The target is UPF0102 protein J421_3528, from Gemmatimonadota.

Target sequence: MTDVRQGTGALGERVAARWLLRHGWTIVAHRFRSGHRDLDLVARRGADVAFVEVKARRGLGFGDPVEAVGWRKRRELVRSAWVWIDRCGRPGEAYRFDVIGVLLTRSGARIRHVEHAFDVPARC

Starting nanobody (both chains are numbered sequentially): QVQLVETGGGLVQPGGSLRLSCTASGFISDNDVLTWYRQAPGKQRELVAVIFADDDSTNYTDSVRGRFTISRDNTKNMVYLQMNSLKPEDTAVYYCNVLLLDSWGQGTQVTVSS

Folding the sequences together gives this model.
């Protein structure tokens, strides 16, 4: 990944989506609007559905771009995930939240995929 | 801003072949993934094939693997989908796009008569 002329957030999302495709996922939603906080990416692989938060930054390729998602943001994301599940989910799918950290450099990108960063709690 | 125009669709018999073409206007970077999607009547648009702009590696949905081939000519900003051994279930409108671009062309109709 050598093109850094795009905005950091948008380029980060494209890099993350590309990485997910290389690892067997399909992208089934991008910036899904629920009326709550938007979901950056929704990805499906077999019966697994990951709601993926993308955290991107520019730098020299050192340091960790991934940070914990705060509980208030998590609450809003969970509400959005259930809107997506109600509209698009399939019986028997398993749901989770993942985080993909993207460090954009002039020579490319470094990816850290944090699987199961937090759960999608049962709706009660 | 990239705009994409699909051509090459038509009516074919089962077992036949078609080659779809996609003309891209605008810049394609090494970060981009070039895609073919299809949408059958009453169904959601689904990914069919991808080609990664940096190394031209490819991948396919299982239903077309071994029958369809995506390729590109970056000197002409062209993307192709060679479709062999066509089946009635391949009947759809086919769209060319760049991954995560929210602007779609009109597509090109492929009809496989049974």
């Amino acid at each position: 990944m050598t093109d850094v002329r795009q905005g950091t957030g948008a380029l980060g999302e494209r890099v993350a989506a590309r990485w997910l495709l290389r690892h067997g996922w399909t992208i089934v939603a991008h910036r899904f609007r629920s009326g709550h906080r938007d979901l950056d990416l929704v990805a499906r692989r077999g019966a697994d559905v990951a709601f993926v938060e993308v955290k991107a930054r520019r730098g020299l390729g050192f340091g960790d771009p991934v940070e914990a998602v705060g509980w208030r943001k998590r609450r809003e994301l969970v509400r959005s995930a259930w809107v997506w599940i109600d509209r698009c989910g399939r019986p028997g799918e398993a749901y989770r939240f993942d985080v993909i950290g993207v460090l954009l450099t002039r020579s490319g990108a470094r990816i850290r995929h944090v699987e199961h960063a937090f759960d999608v709690p049962a709706r009660c | 801003q990239v705009q994409l125009v699909e051509t090459g669709g038509g009516l074919v018999q089962p077992g036949g072949s078609l080659r779809l073409s996609c003309t891209a206007s605008g810049f394609i970077s090494d970060n981009d993934v070039l895609t073919w999607y299809r949408q059958a009547p009453g169904k959601q648009r689904e990914l069919v094939a991808v080609i990664f702009a940096d190394d031209d590696s490819t991948n396919y949905t299982d239903s077309v693997r071994g029958r369809f081939t995506i390729s590109r000519d970056n000197t002409k900003n062209m993307v192709y989908l060679q479709m062999n051994s066509l089946k009635p279930e391949d009947t759809a409108v086919y769209y060319c796009n760049v991954l995560l671009l929210d602007s779609w062309g009109q597509g090109t109709q492929v009809t496989v008569s049974s």

Every structure and binding effect here is computed, and none has been measured.

Q: Would L100I with D102N be a step backward for this binder?

A: Yes, predicted binding worsens. In CDR3, L100 nestles among target residues E13, R14, A17, H30 and L41, while D102 only grazes target H30. The mutant cannot be placed reliably, and either substitution could be responsible.

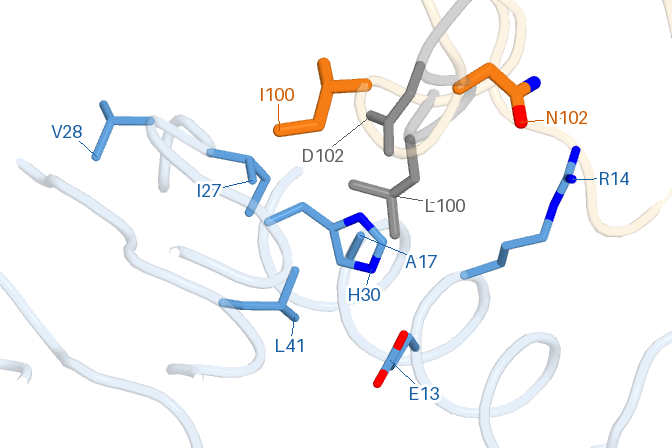
L100I and D102N near target E13, R14 and H30, with old side chains gray, new ones orange and target residues blue. The close-ups each come from a single predicted structure, whose polar contacts are dashed; the text follows the consensus of the predictions, so the two can differ.

Q: How does L100I alone alter recognition of the target?

A: Predicted recognition worsens, again without a dependable pose. Isoleucine is as hydrophobic as leucine but branches closer to the backbone, so this site probably selects for shape.

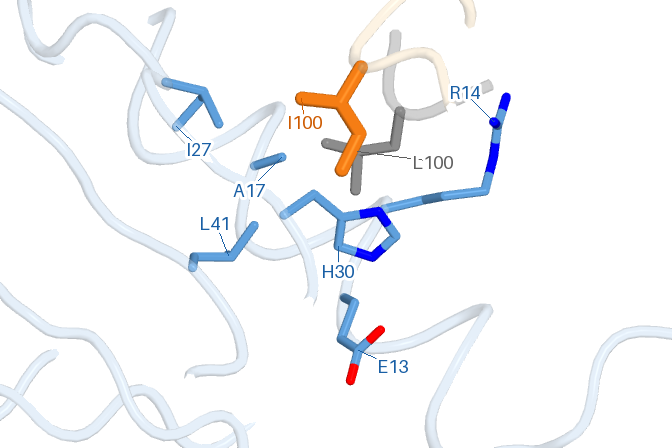
L100I near target E13, R14, A17, H30 and L41.

Q: Is S29R with L99N worth synthesizing for tighter binding?

A: No, it is expected to bind worse, and its placement is uncertain. S29 in CDR1 has no stable contact, but L99 in CDR3 covers target A17 and L21. A polar amide on that nonpolar patch is the likelier culprit, though the effects are not separated.

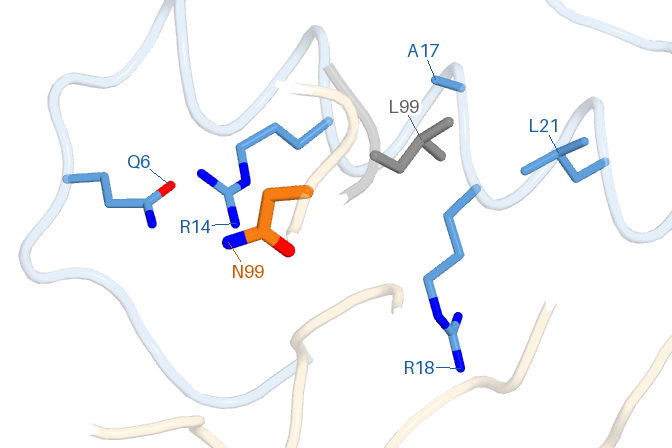
L99N laid onto the earlier pose, near target A17 and L21.

Q: Does N31M gain affinity?

A: Yes, predicted affinity improves, and this mutant becomes the baseline. N31 in CDR1 brushes target L11 and R18, and methionine also reaches V15. The contacts stay light, but a longer, greasier side chain plausibly suits that leucine and valine.

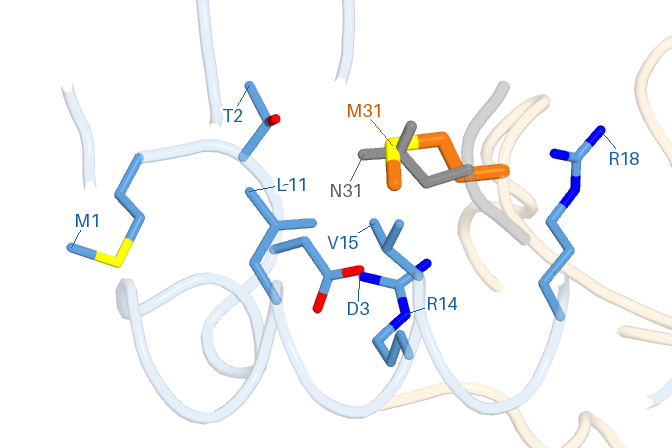
N31M near target L11, V15 and R18.

Q: Would D55L with V98D set the binder back?

A: Yes, modelled binding weakens and the pose becomes unreliable. D55L removes a CDR2 salt bridge to target R22. V98 in CDR3 has no steady target contact, but a charge there might disturb the nanobody's own structure.

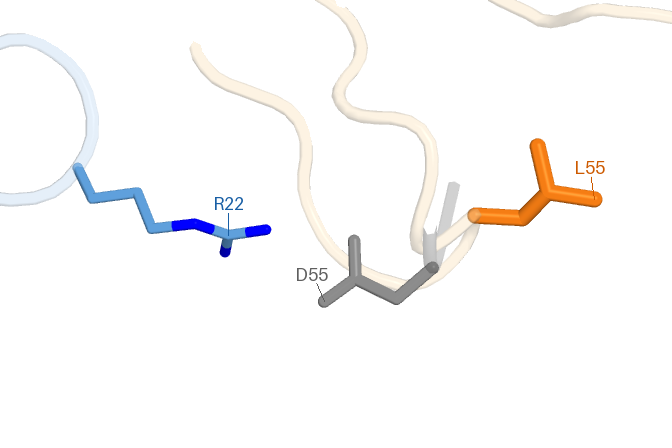
D55L laid onto the earlier pose, near target R22.

Q: What do D55N and L100V do to recognition?

A: Predicted recognition worsens sharply, with no trustworthy pose. Asparagine lacks the charge that pairs D55 with target R22, and valine is shorter than leucine and branches like isoleucine. Both could contribute.

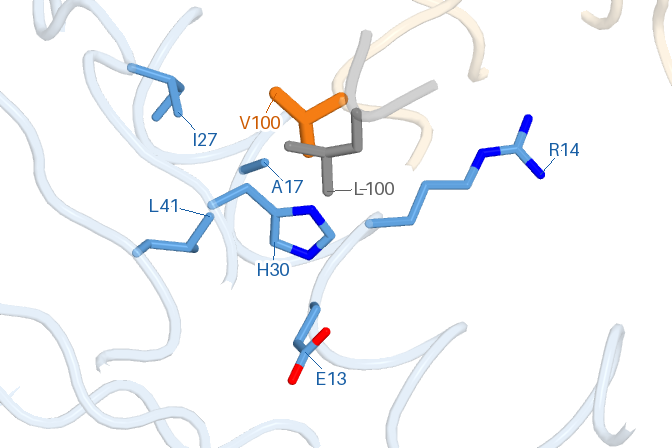
L100V near target E13, R14, A17, H30 and L41.

Q: Is V98Y worth making?

A: No, it is predicted to bind far worse, and it cannot be docked with confidence. Since V98 does not steadily touch the target, contacts do not explain this. The bulky ring may displace neighbouring L99 and L100.

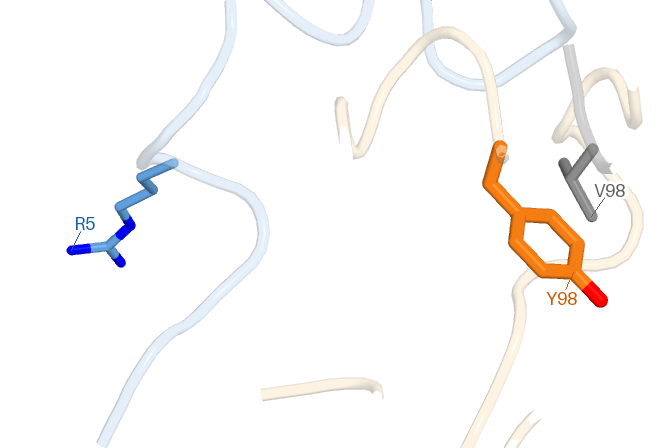
V98Y with target R5.

Q: Is D32E with L99F a gain in affinity?

A: No, computed affinity drops steeply and the binding position is unclear. D32 in CDR1 forms a salt bridge with target R14, and glutamate keeps the charge but lengthens its reach. Phenylalanine adds bulk where L99 meets target A17 and L21. Either could spoil a close fit.

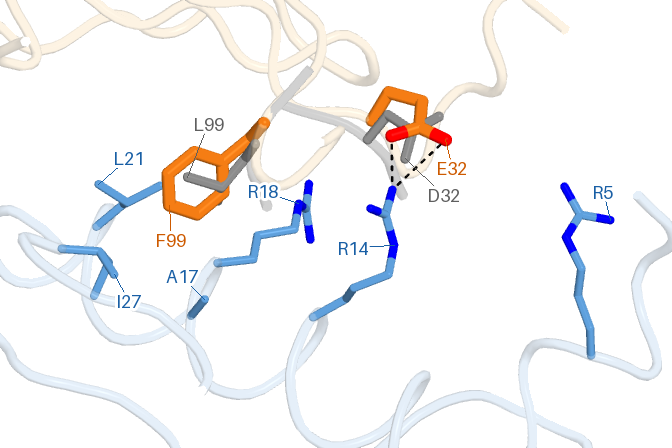
D32E and L99F near target R14, A17 and L21.

Q: Would D30R with A53V be a step backward?

A: No, it is a predicted step forward, and both substitutions join the baseline. Neither position 30 in CDR1 nor 53 in CDR2 holds a steady contact before or after. The effect may be indirect, perhaps through loop shape, and neither can take sole credit.

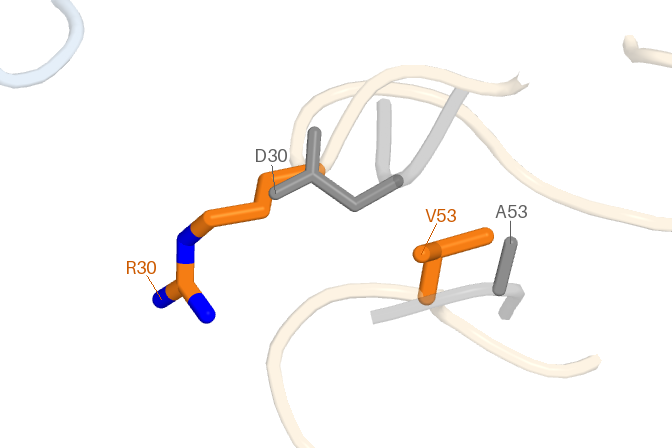
D30R and A53V, with no target residue close enough to draw.

Q: How do V33S and L99F change recognition?

A: It becomes much worse in the prediction, with no settled pose. V33 in CDR1 rests against target R18, and serine gives up that nonpolar surface. L99F has now appeared in two poor mutants, which is suspicious, but never on its own.

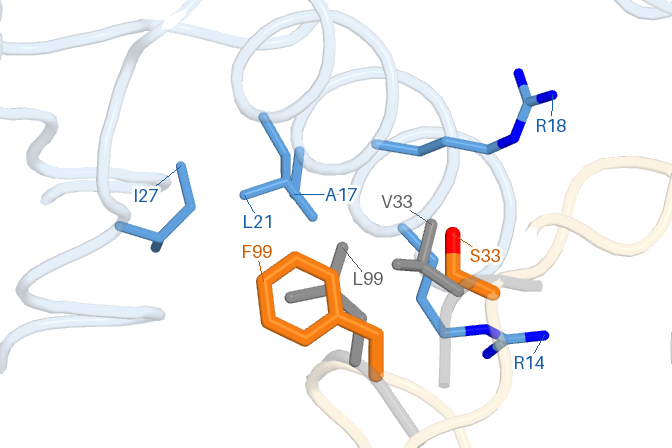
V33S and L99F near target A17, R18 and L21.

Q: Is F52D worth synthesizing?

A: No, expected binding is far worse, and no convincing pose emerges. The F52 ring in CDR2 lies against target R18, L21 and R22. An acid might seem a natural partner for arginines, but this spot appears to need a broad surface against their stems and the leucine.

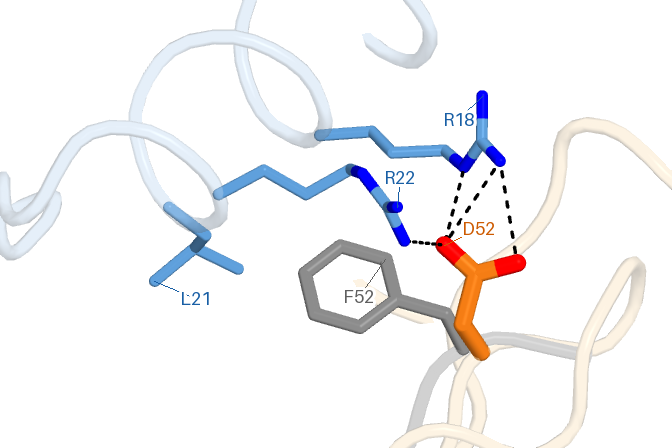
F52D near target R18, L21 and R22.

Q: Does F27L with S57K raise affinity?

A: Yes, predicted affinity rises, and both are carried forward. In CDR1, position 27 loses a faint touch on target M1. In CDR2, S57's hydrogen bond to target R22 gives way to a lysine close to that like charge, which is normally unfavorable.

The binder shifts, however. D32 gains a salt bridge to target R18, V50 meets target L21, and N59 hydrogen bonds to that leucine's backbone, while L100 leaves target L41. The new arrangement may outweigh the repulsion.

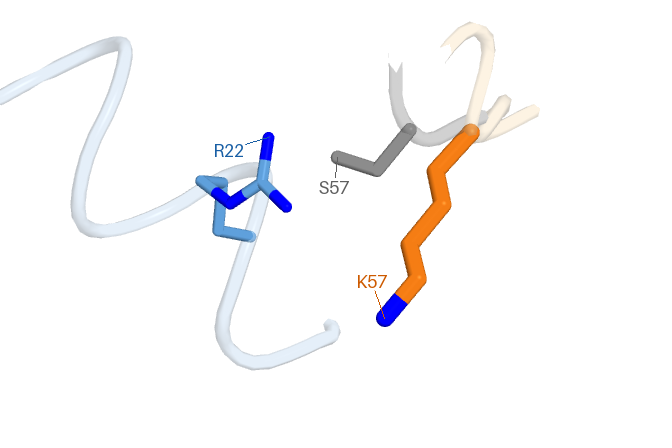
S57K near target R22.

Q: Would F52T be a step backward?

A: Yes, a large one in the model. Threonine keeps contact with target R18 but loses L21 and R22. As the binder shifts, M31 settles against target V15, G108 and A109, but the D32 bridge to target R18, the D54 bridge to target R22 and V50's contact with target L21 disappear. As with F52D, a small side chain seems unable to replace the ring.

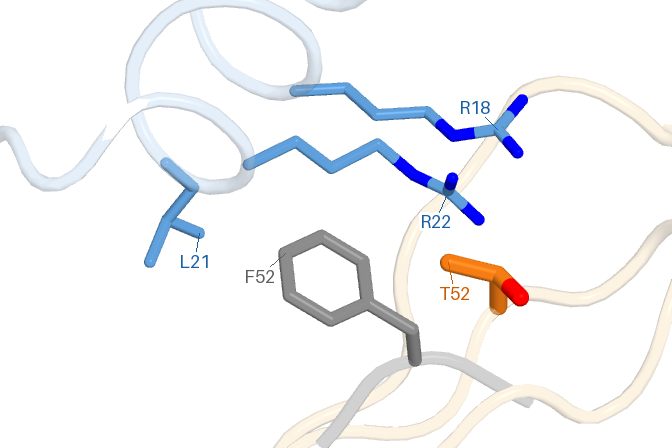
F52T near target R18, L21 and R22.

Q: How do F52Q and L99Y affect recognition?

A: Predicted recognition deteriorates badly, leaving the pose undetermined. Glutamine removes the F52 ring, and tyrosine enlarges position 99, which now sits against target A17, R18 and L21. This fits earlier results at both positions without apportioning the loss.

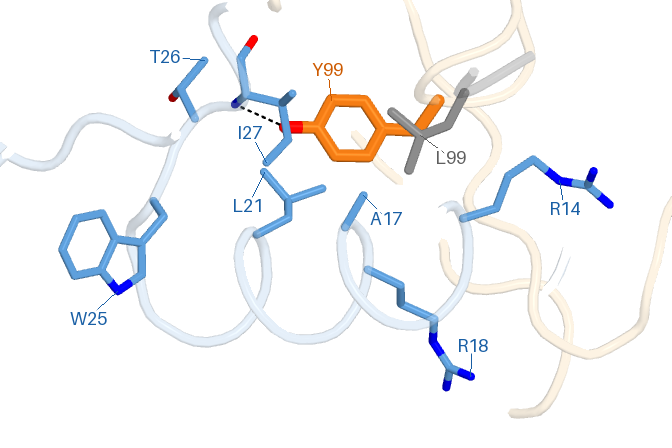
L99Y near target A17, R18 and L21.

Q: Is D54A worth making for tighter binding?

A: No, it is predicted to bind worse. D54 in CDR2 forms salt bridges with target R18 and R22, whereas alanine merely skims R18. The shifted binder returns L100 to target L41 but loses D32's bridge to target R18 and N59's hydrogen bonds to the target backbone at L21 and W25. The acid probably helps anchor the loop.

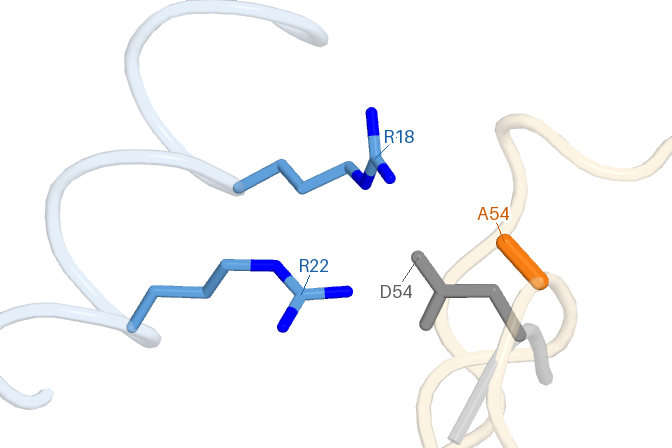
D54A near target R18 and R22.

Q: Is K57Q a gain-of-affinity substitution?

A: No, it greatly reduces predicted affinity. Glutamine replaces the like-charge encounter with a hydrogen bond to target R22, and framework L47 gains contact with target T26. N59 loses its bond to the backbone of target W25, but these changes hardly explain so large a drop.

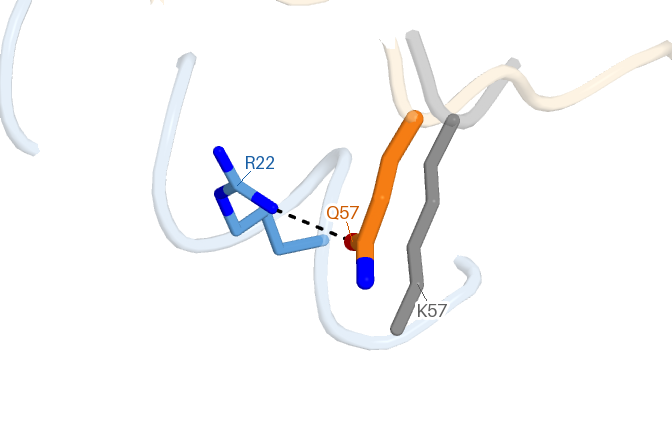
K57Q near target R22.

Q: Would M31F set the binder back?

A: No, predicted binding improves, and the substitution is kept. M31 has no steady contact in the current baseline, while phenylalanine lies against target L11, V15 and G108. Its rigid ring probably fills this hydrophobic patch better.

The pose shifts, so R30's backbone hydrogen bonds to target R18, L100 regains target L41, and K57 moves clear of target R22. D32's bridge to target R18 and N59's bond to target L21 are lost.

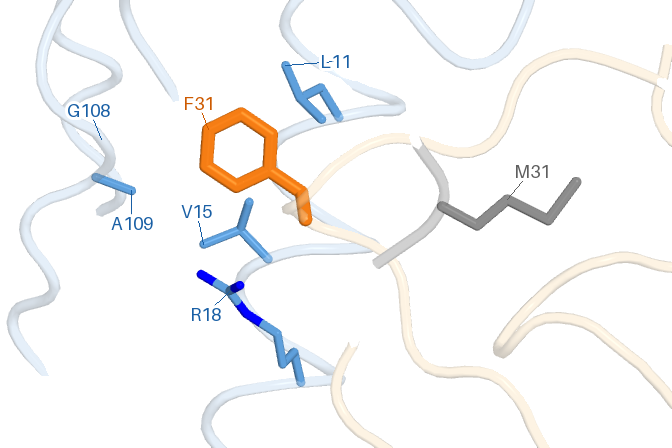
M31F near target L11, V15 and G108, with the old binder laid onto the new pose.

This mutant is the best overall, carrying F27L, D30R, N31F, A53V and S57K. Its modelled interface is confident, and its predicted binding is far better than the starting design's.

Final sequence: QVQLVETGGGLVQPGGSLRLSCTASGLISRFDVLTWYRQAPGKQRELVAVIFVDDDKTNYTDSVRGRFTISRDNTKNMVYLQMNSLKPEDTAVYYCNVLLLDSWGQGTQVTVSS

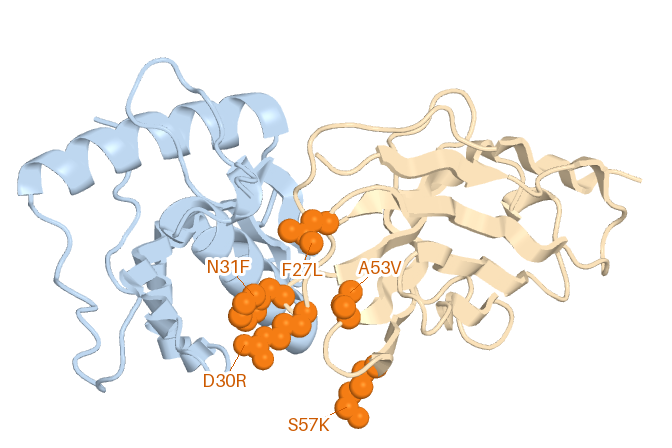
The final complex, with the target pale blue, the binder pale orange and side chains that differ from the start as orange spheres.

The predictions favor a binder that combines hydrophobic packing with acids along the target's arginine-rich helix. Aromatic rings suit binder position 31, against target L11, V15 and G108, and position 52, against target R18, L21 and R22. Leucine is favored at 100, beside target A17, H30 and L41. L99 and V33 also supply nonpolar contact, though they are only changed alongside other residues.

Around that core, binder D54 pairs with target R18 and R22, D55 with R22, and D32 with R5 and R14. Of these acids, only D54 is tested alone.

The predictions argue against small or polar residues at 52, isoleucine or valine at 100, tyrosine at 98 and removing the acid at 54. They also favor lysine over glutamine at 57, so an attractive local hydrogen bond is not enough to judge a substitution.